The target is a bacterial glutamine cyclotransferase: MLMPSVASTQARPATAASTAARAPMAGVTVVARYPHDATAFTEGLIWHDGALYESVGREGQSDVRRVRLADGKVERRGTIPPAQFGEGLAAWRNELISLTWHDGIAHRWNAKTLKRHGQSRFVSEGWGLTSDGHALIQSDGTATLRFLDPMTLKVRRQVSVTLNGRPLDQINELEWVDGAILANVWHQPFLVRIDPASGRVTRIIDLRPLVAEIGARDPEAVANGIAYDAAKKRLFVTGKLWPTVFEIRLNDR

The starting binder is a nanobody: EVQLVESGGGLVQTGGSLRLSCTASGSISSFYLMGWYRQVPGTQYELVAGIYSSGRTFYEDSVKGRFTISRDNAKNTLYLQMNSLKPEDTGMYYCAGFKYSHEISSWGQGTQVTVSS

The predicted pose of the binder on its target:
């Protein structure tokens, strides 16, 4: 049996892939604006069981927090060891799972109390995390997305993200939205919609109007953080050090 | 902390080339990642290229194939070779160093690149 990774690890995208139809771009409509802690270095954002949760990065400052949507108040928080840098966040049943940047440790939290009750090990760097209800999905700042066993975090499969036939590097925060993965791309004012089976980007979502509205002078104040309230079909986006969480609707036509 | 100083900017015609240099006051091996930002007037900063300590590089789509990031550890210098320059590449270019994921630890003063048609 041929090693399937030989062609995928070293090869540039095939010429046929470079001639694939270009992913269309869509704008967004702002439905509402909510306050956000402008000191939060947002690395993960989720809507879970009627509440907004956020993972905040930076050594000594990292926490996982429940945030009241209406006014941005932090209702509850839990910290991680101060030498660790908090990253992506996902929910699995009654737990939250948060990644750390390079320690190979994911923390497991009781979702209601925000008490840490365990940890799991995972491979590569921790950037984004989401769940499709069957696996956790991890990004590591490359084009690779890893689908993980939710209990052991062992890799079940992986895909390479491609945009217009070329690998798309720097995949950051992730969110599962109606059968697809939405992702931030680090330092880009766009989200991408990714087909989870193939890794192909099927849509680029233009956040430039939101980035312009924020008008941040800090180069680190980039768009990052996507949460989806599936019950009410509400999509939220924010950014590192942003004073606002935006509720948006995708203009998918 | 480590100080970064950019040089090599200037005025160049469309299709021309420039090589930017970023000299560090200390060892660049302390950075997990180094990168080049640019700011086009009236816009946000763009991270146009980066190089990890592992040697892995990445580029913004608009510069792929035209720009090459590299480093010389012996000289504690980061480079950006810019070929086939376009008016859209005009801006202030900054060298940045990251000791931690996603967090800038050092930031230069910038060097101006102006591409005329």
């Amino acid at each position: 049996m041929l090693m399937p990774s030989v062609a995928s690890t070293q090869a540039r995208p095939a010429t046929a892939a470079s001639t694939a139809a270009r992913a269309p771009m869509a704008g967004v409509t702002v439905v509402a604006r909510y306050p956000h802690d402008a000191t939060a270095f947002t690395e993960g954002l989720i809507w879970h069981d009627g509440a907004l949760y956020e993972s905040v990065g930076r050594e000594g400052q990292s926490d996982v927090r429940r945030v009241r949507l209406a006014d941005g108040k932090v209702e509850r928080r839990g910290t991680i060891p101060p030498a660790q840098f908090g990253e992506g966040l996902a929910a699995w049943r009654n737990e939250l799972i948060s990644l750390t940047w390079h320690d190979g440790i994911a923390h497991r939290w009781n979702a209601k109390t925000l008490k840490r009750h365990g940890q799991s090990r995972f491979v590569s760097e921790g950037w984004g995390l989401t769940s499709d209800g069957h696996a956790l999905i991890q990004s590591d700042g490359t084009a690779t997305l890893r689908f993980l066993d939710p209990m052991t975090l062992k890799v079940r499969r992986q895909v390479s993200v491609t945009l217009n036939g070329r690998p798309l590097d720097q995949i950051n925060e992730l969110e599962w939205v109606d059968g697809a993965i939405l992702a931030n791309v680090w330092h880009q004012p766009f989200l991408v919609r990714i087909d989870p089976a193939s890794g192909r980007v099927t849509r680029i979502i233009d956040l430039r109007p939101l980035v312009a509205e924020i008008g941040a002078r800090d180069p680190e104040a980039v768009a990052n953080g996507i949460a989806y309230d599936a019950a009410k079909k509400r999509l939220f986006v924010t950014g590192k050090l942003w004073p606002t969480v935006f509720e948006i609707r995708l203009n998918d036509r | 902390e480590v100080q970064l100083v950019e040089s090599g900017g200037g005025l160049v015609q469309t299709g021309g080339s420039l090589r930017l240099s970023c000299t560090a006051s200390g060892s660049i091996s302390s950075f997990y990642l180094m990168g080049w930002y640019r700011q086009v007037p009236g816009t946000q900063y763009e991270l146009v290229a980066g190089i990890y300590s592992s040697g892995r590089t990445f580029y913004e789509d608009s510069v792929k194939g035209r720009f090459t990031i590299s480093r010389d550890n012996a000289k504690n210098t980061l480079y950006l070779q810019m070929n086939s320059l376009k008016p859209e590449d005009t801006g202030m270019y900054y060298c940045a160093g990251f000791k931690y994921s996603h967090e800038i630890s050092s930031w230069g003063q910038g060097t101006q690149v102006t591409v005329s048609s």

The nanobody sits on a patch of the target that mixes acidic side chains (E43, E125, D169, E220) with aromatic ones (F41, F85, W101, W127, W186). Its CDR1 loop lies near the target's E125 and W186, CDR2 meets D169 and Q170, and CDR3 reaches toward E43 and W127.

Every structure and outcome here is computed, and none has been checked in the lab. Numbering runs sequentially along each chain, without an antibody scheme. Mutations are always in the binder, the partners they touch are always in the target, and each round is compared with the current lead, initially the starting nanobody.

Gain, loss or no change from Y32R+L33M? In CDR1, Y32 rests against the target's W101 and hydrogen-bonds to E125, while L33 touches W186.

A predicted gain, and this becomes the current lead. The binder settles a little differently, with R32 forming a salt bridge to E125 and lying against W186, and M33 reaching both W186 and H187. Charge pairing and a longer, flexible neighbor could each help, but the round cannot separate them.

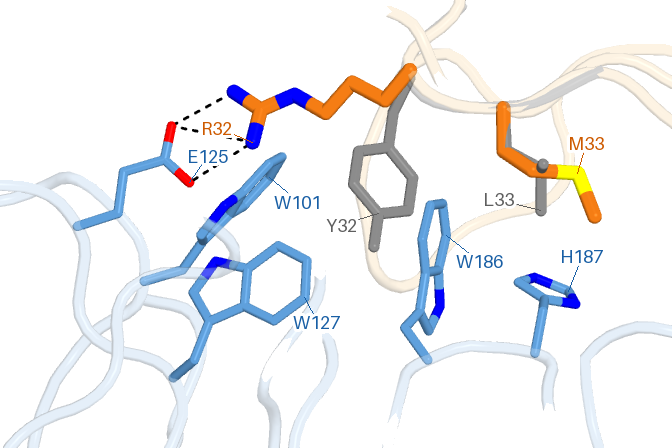
Y32R+L33M near target W101, E125, W186 and H187, with the old binder laid onto the new pose, old side chains gray, new ones orange and target residues blue. The close-ups each come from a single predicted structure, whose polar contacts are dashed; only those that persist from model to model count as bonds in the text.

Would R32Y+F58N+S101K leave binding unaffected? R32 holds the bridge to E125, F58 in CDR2 leans on Q188, and S101 in CDR3 touches W127 while its backbone bonds to W186.

No, predicted binding drops sharply. K101 gains salt bridges to E43 and E87, and N58 bonds to Q170, but Y32 offers E125 only a hydrogen bond and the binder slides. Losing the charge at 32 may outweigh the new pairings, though any of the three mutations could contribute.

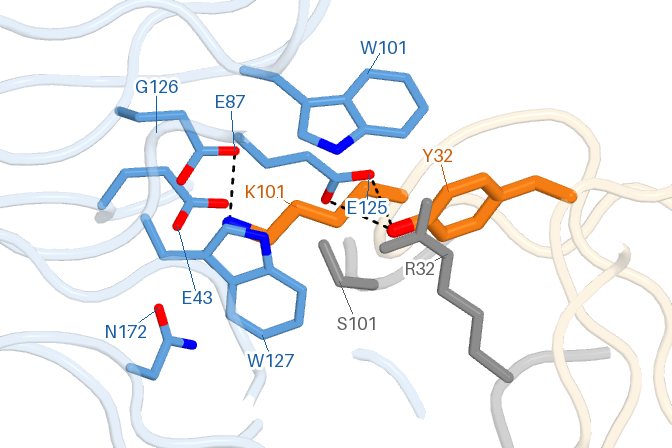
S101K and R32Y with target E43, E87, W101, E125 and W127.

Is F98W+Y100G+S101R worth making for tighter binding? All three sit in CDR3. F98 contacts W186, H187, P219 and E220, Y100 lies against the target's W101, and S101 touches W127 and W186.

Likely yes: predicted binding improves, and all three join the current lead. R101 pairs with E43 and E87 and bonds to N172, while lying against the target's W101, W127 and W186. Acids beside aromatic rings suit a long cationic side chain, apparently despite the target's positive K240 nearby. W98 hydrogen-bonds to E220, and G100 makes little contact but may give the loop room.

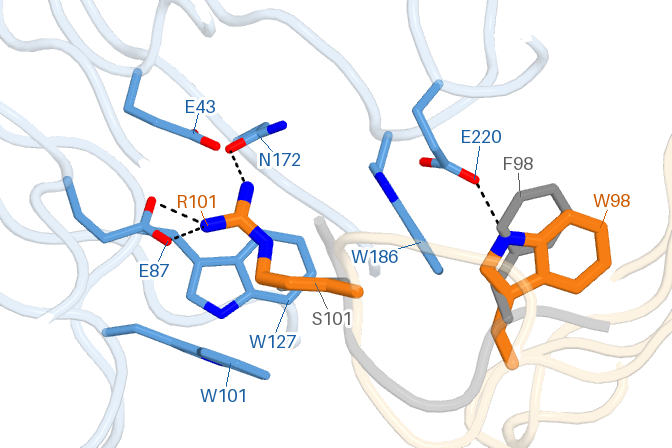
S101R and F98W with target E43, E87, W127, W186 and E220.

Does Y52F+R56G bring a gain, a loss or no change? In CDR2, Y52 touches Q170 and hydrogen-bonds to Q188 and the backbone of W186. R56 touches L168 and grips D169 by both its charge and its backbone.

A large predicted loss. F52 still touches Q170 but has no hydroxyl to bond with, and G56 makes no lasting contact. Stripping these polar links probably loosens CDR2.

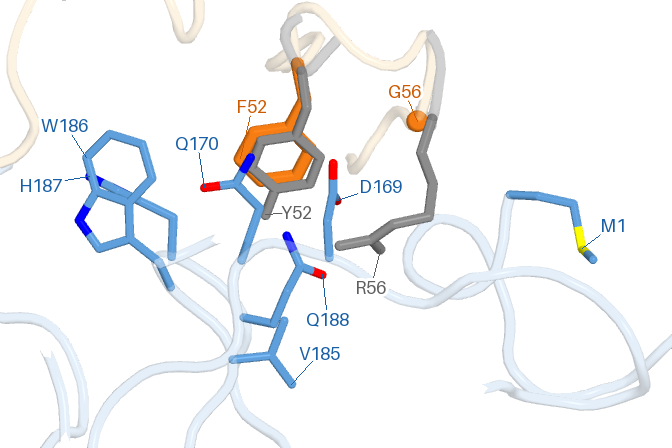
Y52F+R56G with target D169, Q170, W186 and Q188.

Would binding be indifferent to Y52F+S54F+F58Y? Y52 has its bonds to W186 and Q188, S54 hydrogen-bonds to D169, and F58 rests on Q188.

No, it is predicted to fall steeply. The variant cannot be placed reliably on the target, so there are no new contacts to read. Removing the hydroxyls at 52 and 54 is a plausible cause.

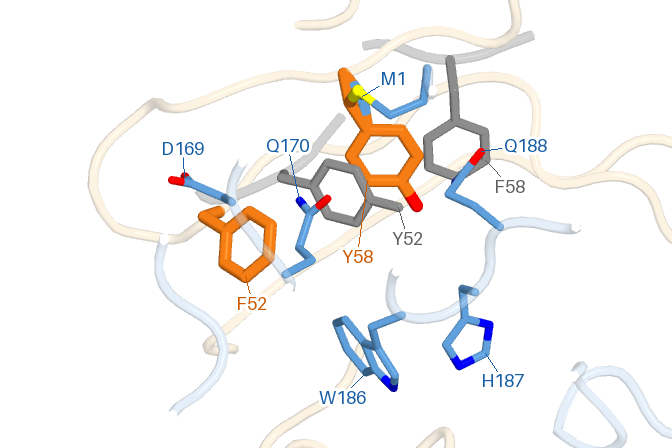
Y52F and F58Y with target D169, Q170, W186 and Q188.

Does F58I+R101K deserve a synthesis? F58 sits against Q188, and R101 bridges E43 and E87 among the target's tryptophans.

Probably, since predicted binding rises, and this becomes the current lead. I58 keeps the Q188 contact, while K101 keeps the salt bridges and the bond to N172 and fits against E87. Elsewhere, R56 takes over the Q188 hydrogen bond from Y52, and W98 reaches P219. Slimmer side chains may fit better, though the contacts do not say which mutation matters. The S101K round failed with this same lysine, which points toward its companions there.

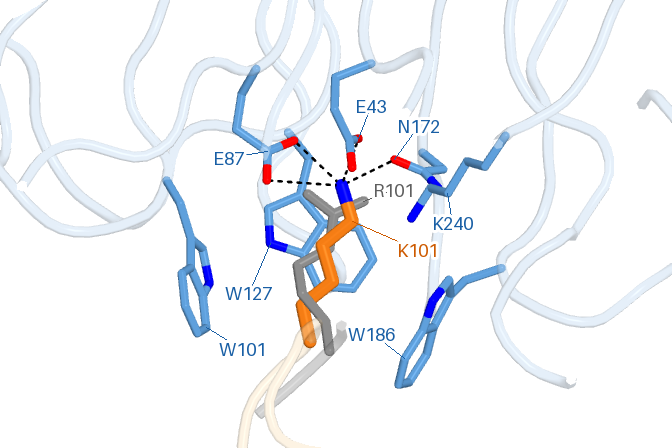
R101K with target E43, E87, W127, N172 and K240.

Up, down or level with R32H+M33H+H102Y? R32 pairs with E125 and lies against W127 and W186, and M33 touches W186 and H187. The binder's H102 sits among the target's F41, F85 and W101, bonding to E43 and E87.

Far down, by prediction, with no dependable binding arrangement. Histidine is shorter than arginine and mostly uncharged, so it likely replaces the E125 bridge poorly. Tyrosine might also crowd position 102.

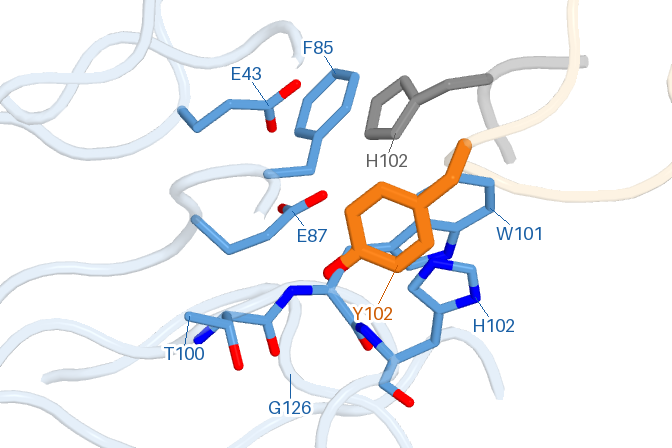
H102Y near target E43, F85, E87 and W101, with the variant laid onto the earlier design's pose.

Would R32N+Y52A+T57A pass without effect? R32 supplies the E125 bridge, Y52 contacts Q170 and the W186 backbone, and T57 in CDR2 only grazes M3, P4 and S5.

No, expected binding is much weaker, and where the binder would sit is uncertain. Since T57 does so little, the likelier causes are the lost charge at 32 and the lost ring and hydroxyl at 52.

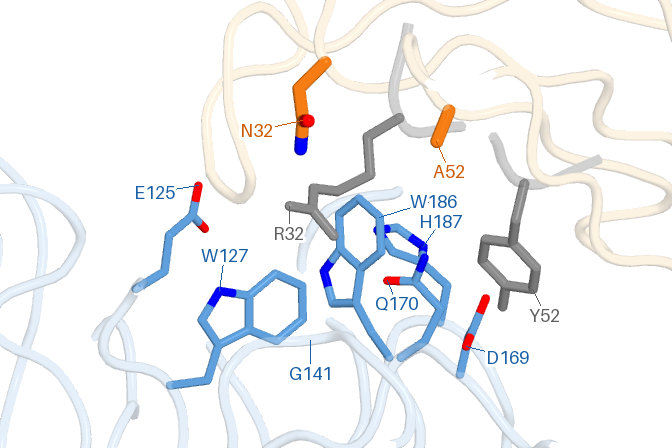
R32N and Y52A with target E125, W127, Q170 and W186.

Is R32Y+I58F+W98E one to make? R32 pairs with E125 and I58 touches Q188. W98 lies against W186, H187 and P219 and bonds to E220.

No, it is predicted to bind far worse, and no trustworthy complex emerges. Along with dropping the E125 bridge, it puts an acid where a large ring sat beside the acidic E220, which could be repulsive.

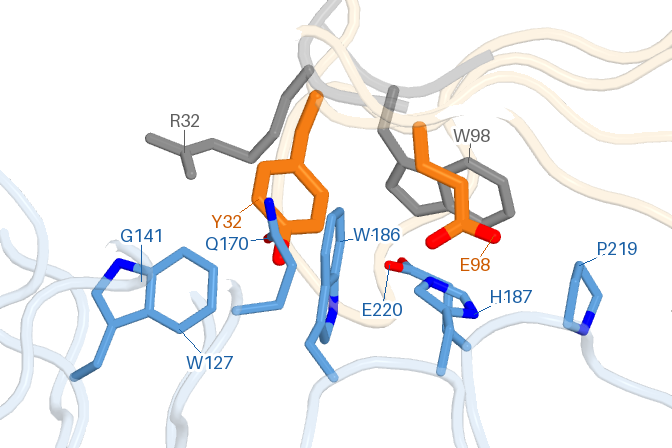
R32Y and W98E near target W127, W186, P219 and E220, with the variant laid onto the earlier design's pose.

Gain, loss or no change from I58S+G100L? I58 rests on Q188, while G100 just brushes the target's W101 and W186.

A predicted loss. S58 hydrogen-bonds to Q188 and L100 meets the target's W101, but R56 loses its Q188 bond and the binder's H102 and E103 lose contact with F41 and W101, respectively. The new side chains may be gaining contacts at their neighbors' expense.

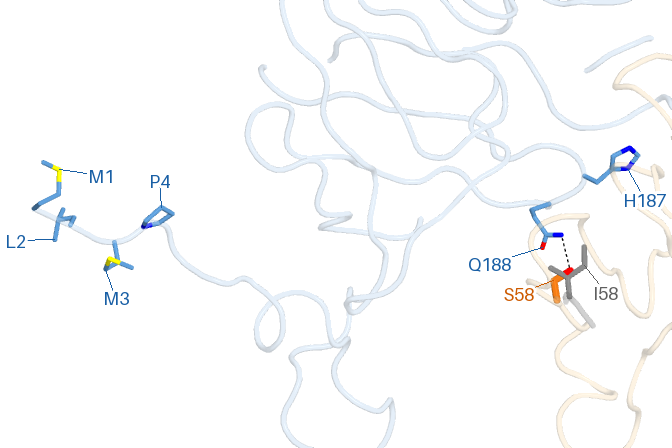
I58S with target M3, P4, H187 and Q188.

Would R32Y+W98E leave binding as it is? R32 ties CDR1 to E125, and W98 ties CDR3 to W186, H187, P219 and E220.

No, modelled binding drops a long way. The binder adopts another orientation, with Y32 touching the target's W101 and bonding to E125, and E98 hardly engaged. So the earlier triple did not need I58F to fail. An acid probably cannot replace the broad surface of tryptophan, though R32Y may share the blame.

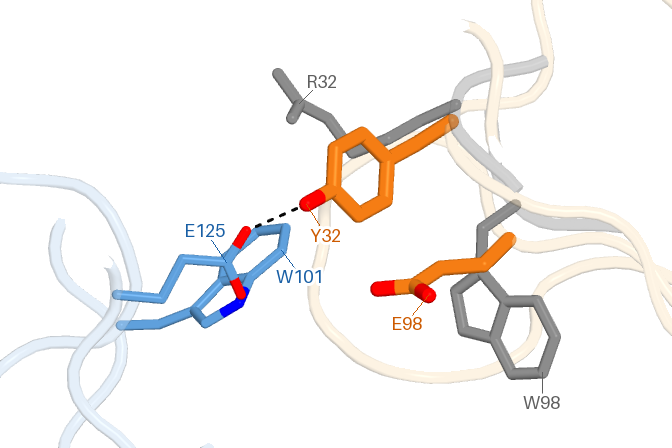
R32Y+W98E with target W101 and E125, the old binder laid onto the new pose.

Is R32Y+R56H worth synthesizing? R32 bridges to E125, while R56 bridges to D169, bonds to its backbone and to Q188, and touches P4.

No, the prediction is for much weaker binding. Y32 nestles against the target's W101, W127 and W186 and bonds to E125, and H56 still bonds to D169. Both salt bridges are gone, however, suggesting that neutral contacts are poor substitutes beside these acids.

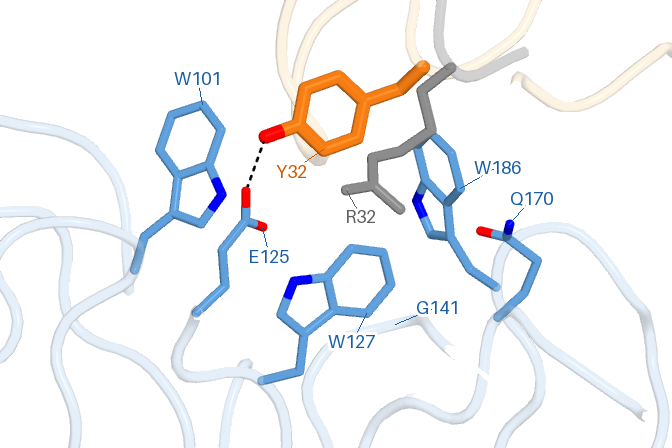
R32Y with target W101, E125, W127 and W186.

Better, worse or the same with R56Y+I58N? R56 holds D169 and Q188, and I58 also touches Q188.

Much worse, as predicted binding goes. N58 keeps the Q188 contact, but Y56 only skims that residue and leaves D169. With position 32 untouched, the result suggests that the R56 bridge matters in its own right.

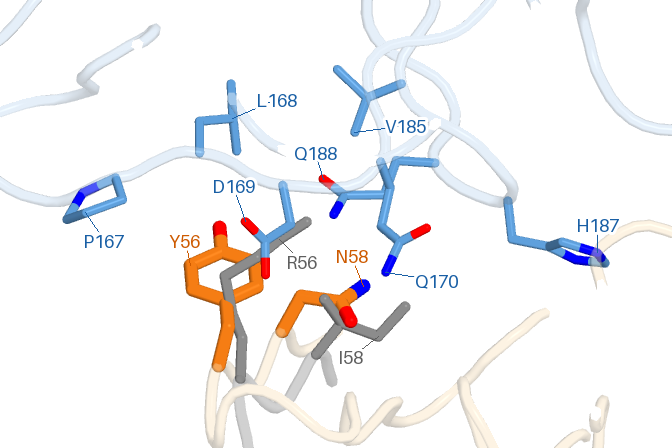
R56Y+I58N with target D169, Q170 and Q188.

Would T57N+H102N leave binding unaffected? T57 grazes the target's N-terminal stretch, while the binder's H102 contacts F41, F85 and W101 and bonds to E43 and E87.

Yes, predicted binding is essentially unchanged, and the current lead stays. N57 makes no consistent contact. N102 gives up F41 and E43 but retains F85, W101 and the E87 bond, and R32 picks up a bond to Q170. A compact polar residue seems sufficient at 102.

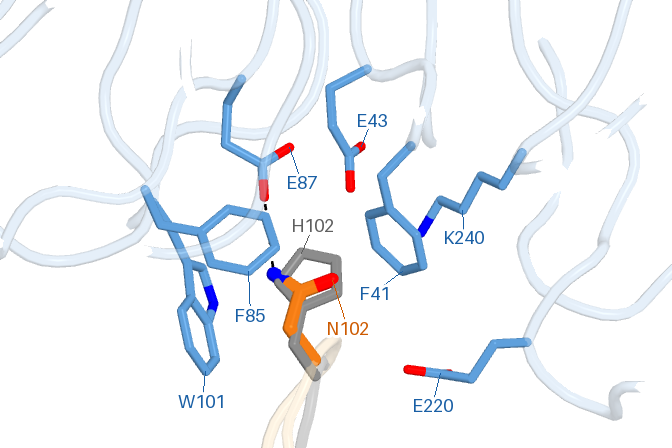
H102N with target F41, E43, F85, E87 and W101.

Should anyone seeking tighter binding make Y52K+K101N? Y52 contacts Q170 and the W186 backbone, and K101 bridges E43 and E87 among the tryptophans.

No, it is expected to bind far worse. K52 finds a salt bridge with D169, but N101 leaves E43 and E87, bonding to E125 and touching W127. The binder moves, and CDR1 loses contacts with W186 and H187. An extra charge near D169 apparently cannot make up for what these two positions provided.

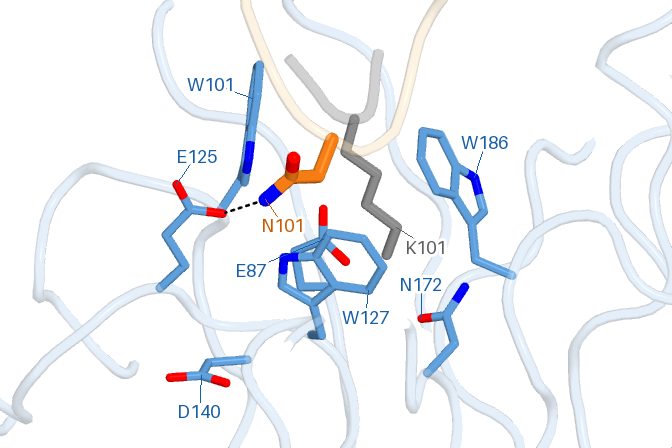
K101N with target E87, W101, E125, W127 and W186.

The best design overall comes from the F58I+R101K round. Relative to the start it carries Y32R+L33M+F58I+F98W+Y100G+S101K, and it has a confidently modelled interface and far better predicted binding.

Its sequence is: EVQLVESGGGLVQTGGSLRLSCTASGSISSFRMMGWYRQVPGTQYELVAGIYSSGRTIYEDSVKGRFTISRDNAKNTLYLQMNSLKPEDTGMYYCAGWKGKHEISSWGQGTQVTVSS

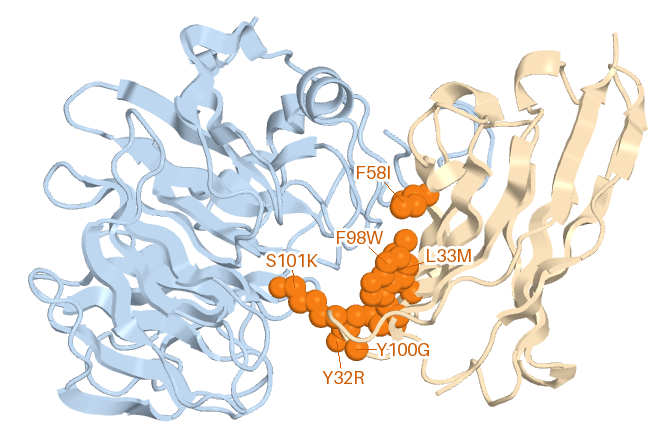
The final complex, with the target pale blue, the binder pale orange and side chains that differ from the start as orange spheres.

What the predictions favor on this target is long, positive side chains placed against specific acids: binder R32 for E125, R56 for D169, and lysine or arginine at 101 for E43 and E87. Around these, they favor Y52, whose hydroxyl can reach the W186 backbone, and M33 and W98 against W186 and H187. Isoleucine at 58 and glycine at 100 complete the best combination, while 57 and 102 tolerate asparagine.

They disfavor neutralizing any of the three positive positions, replacing Y52, or putting an acid at 98, and the one attempt to add bulk back at 100 also lost ground. Because mutations always came in groups, these preferences are inferred from patterns, and the best supported are those that recur: keep R32, Y52 and R56.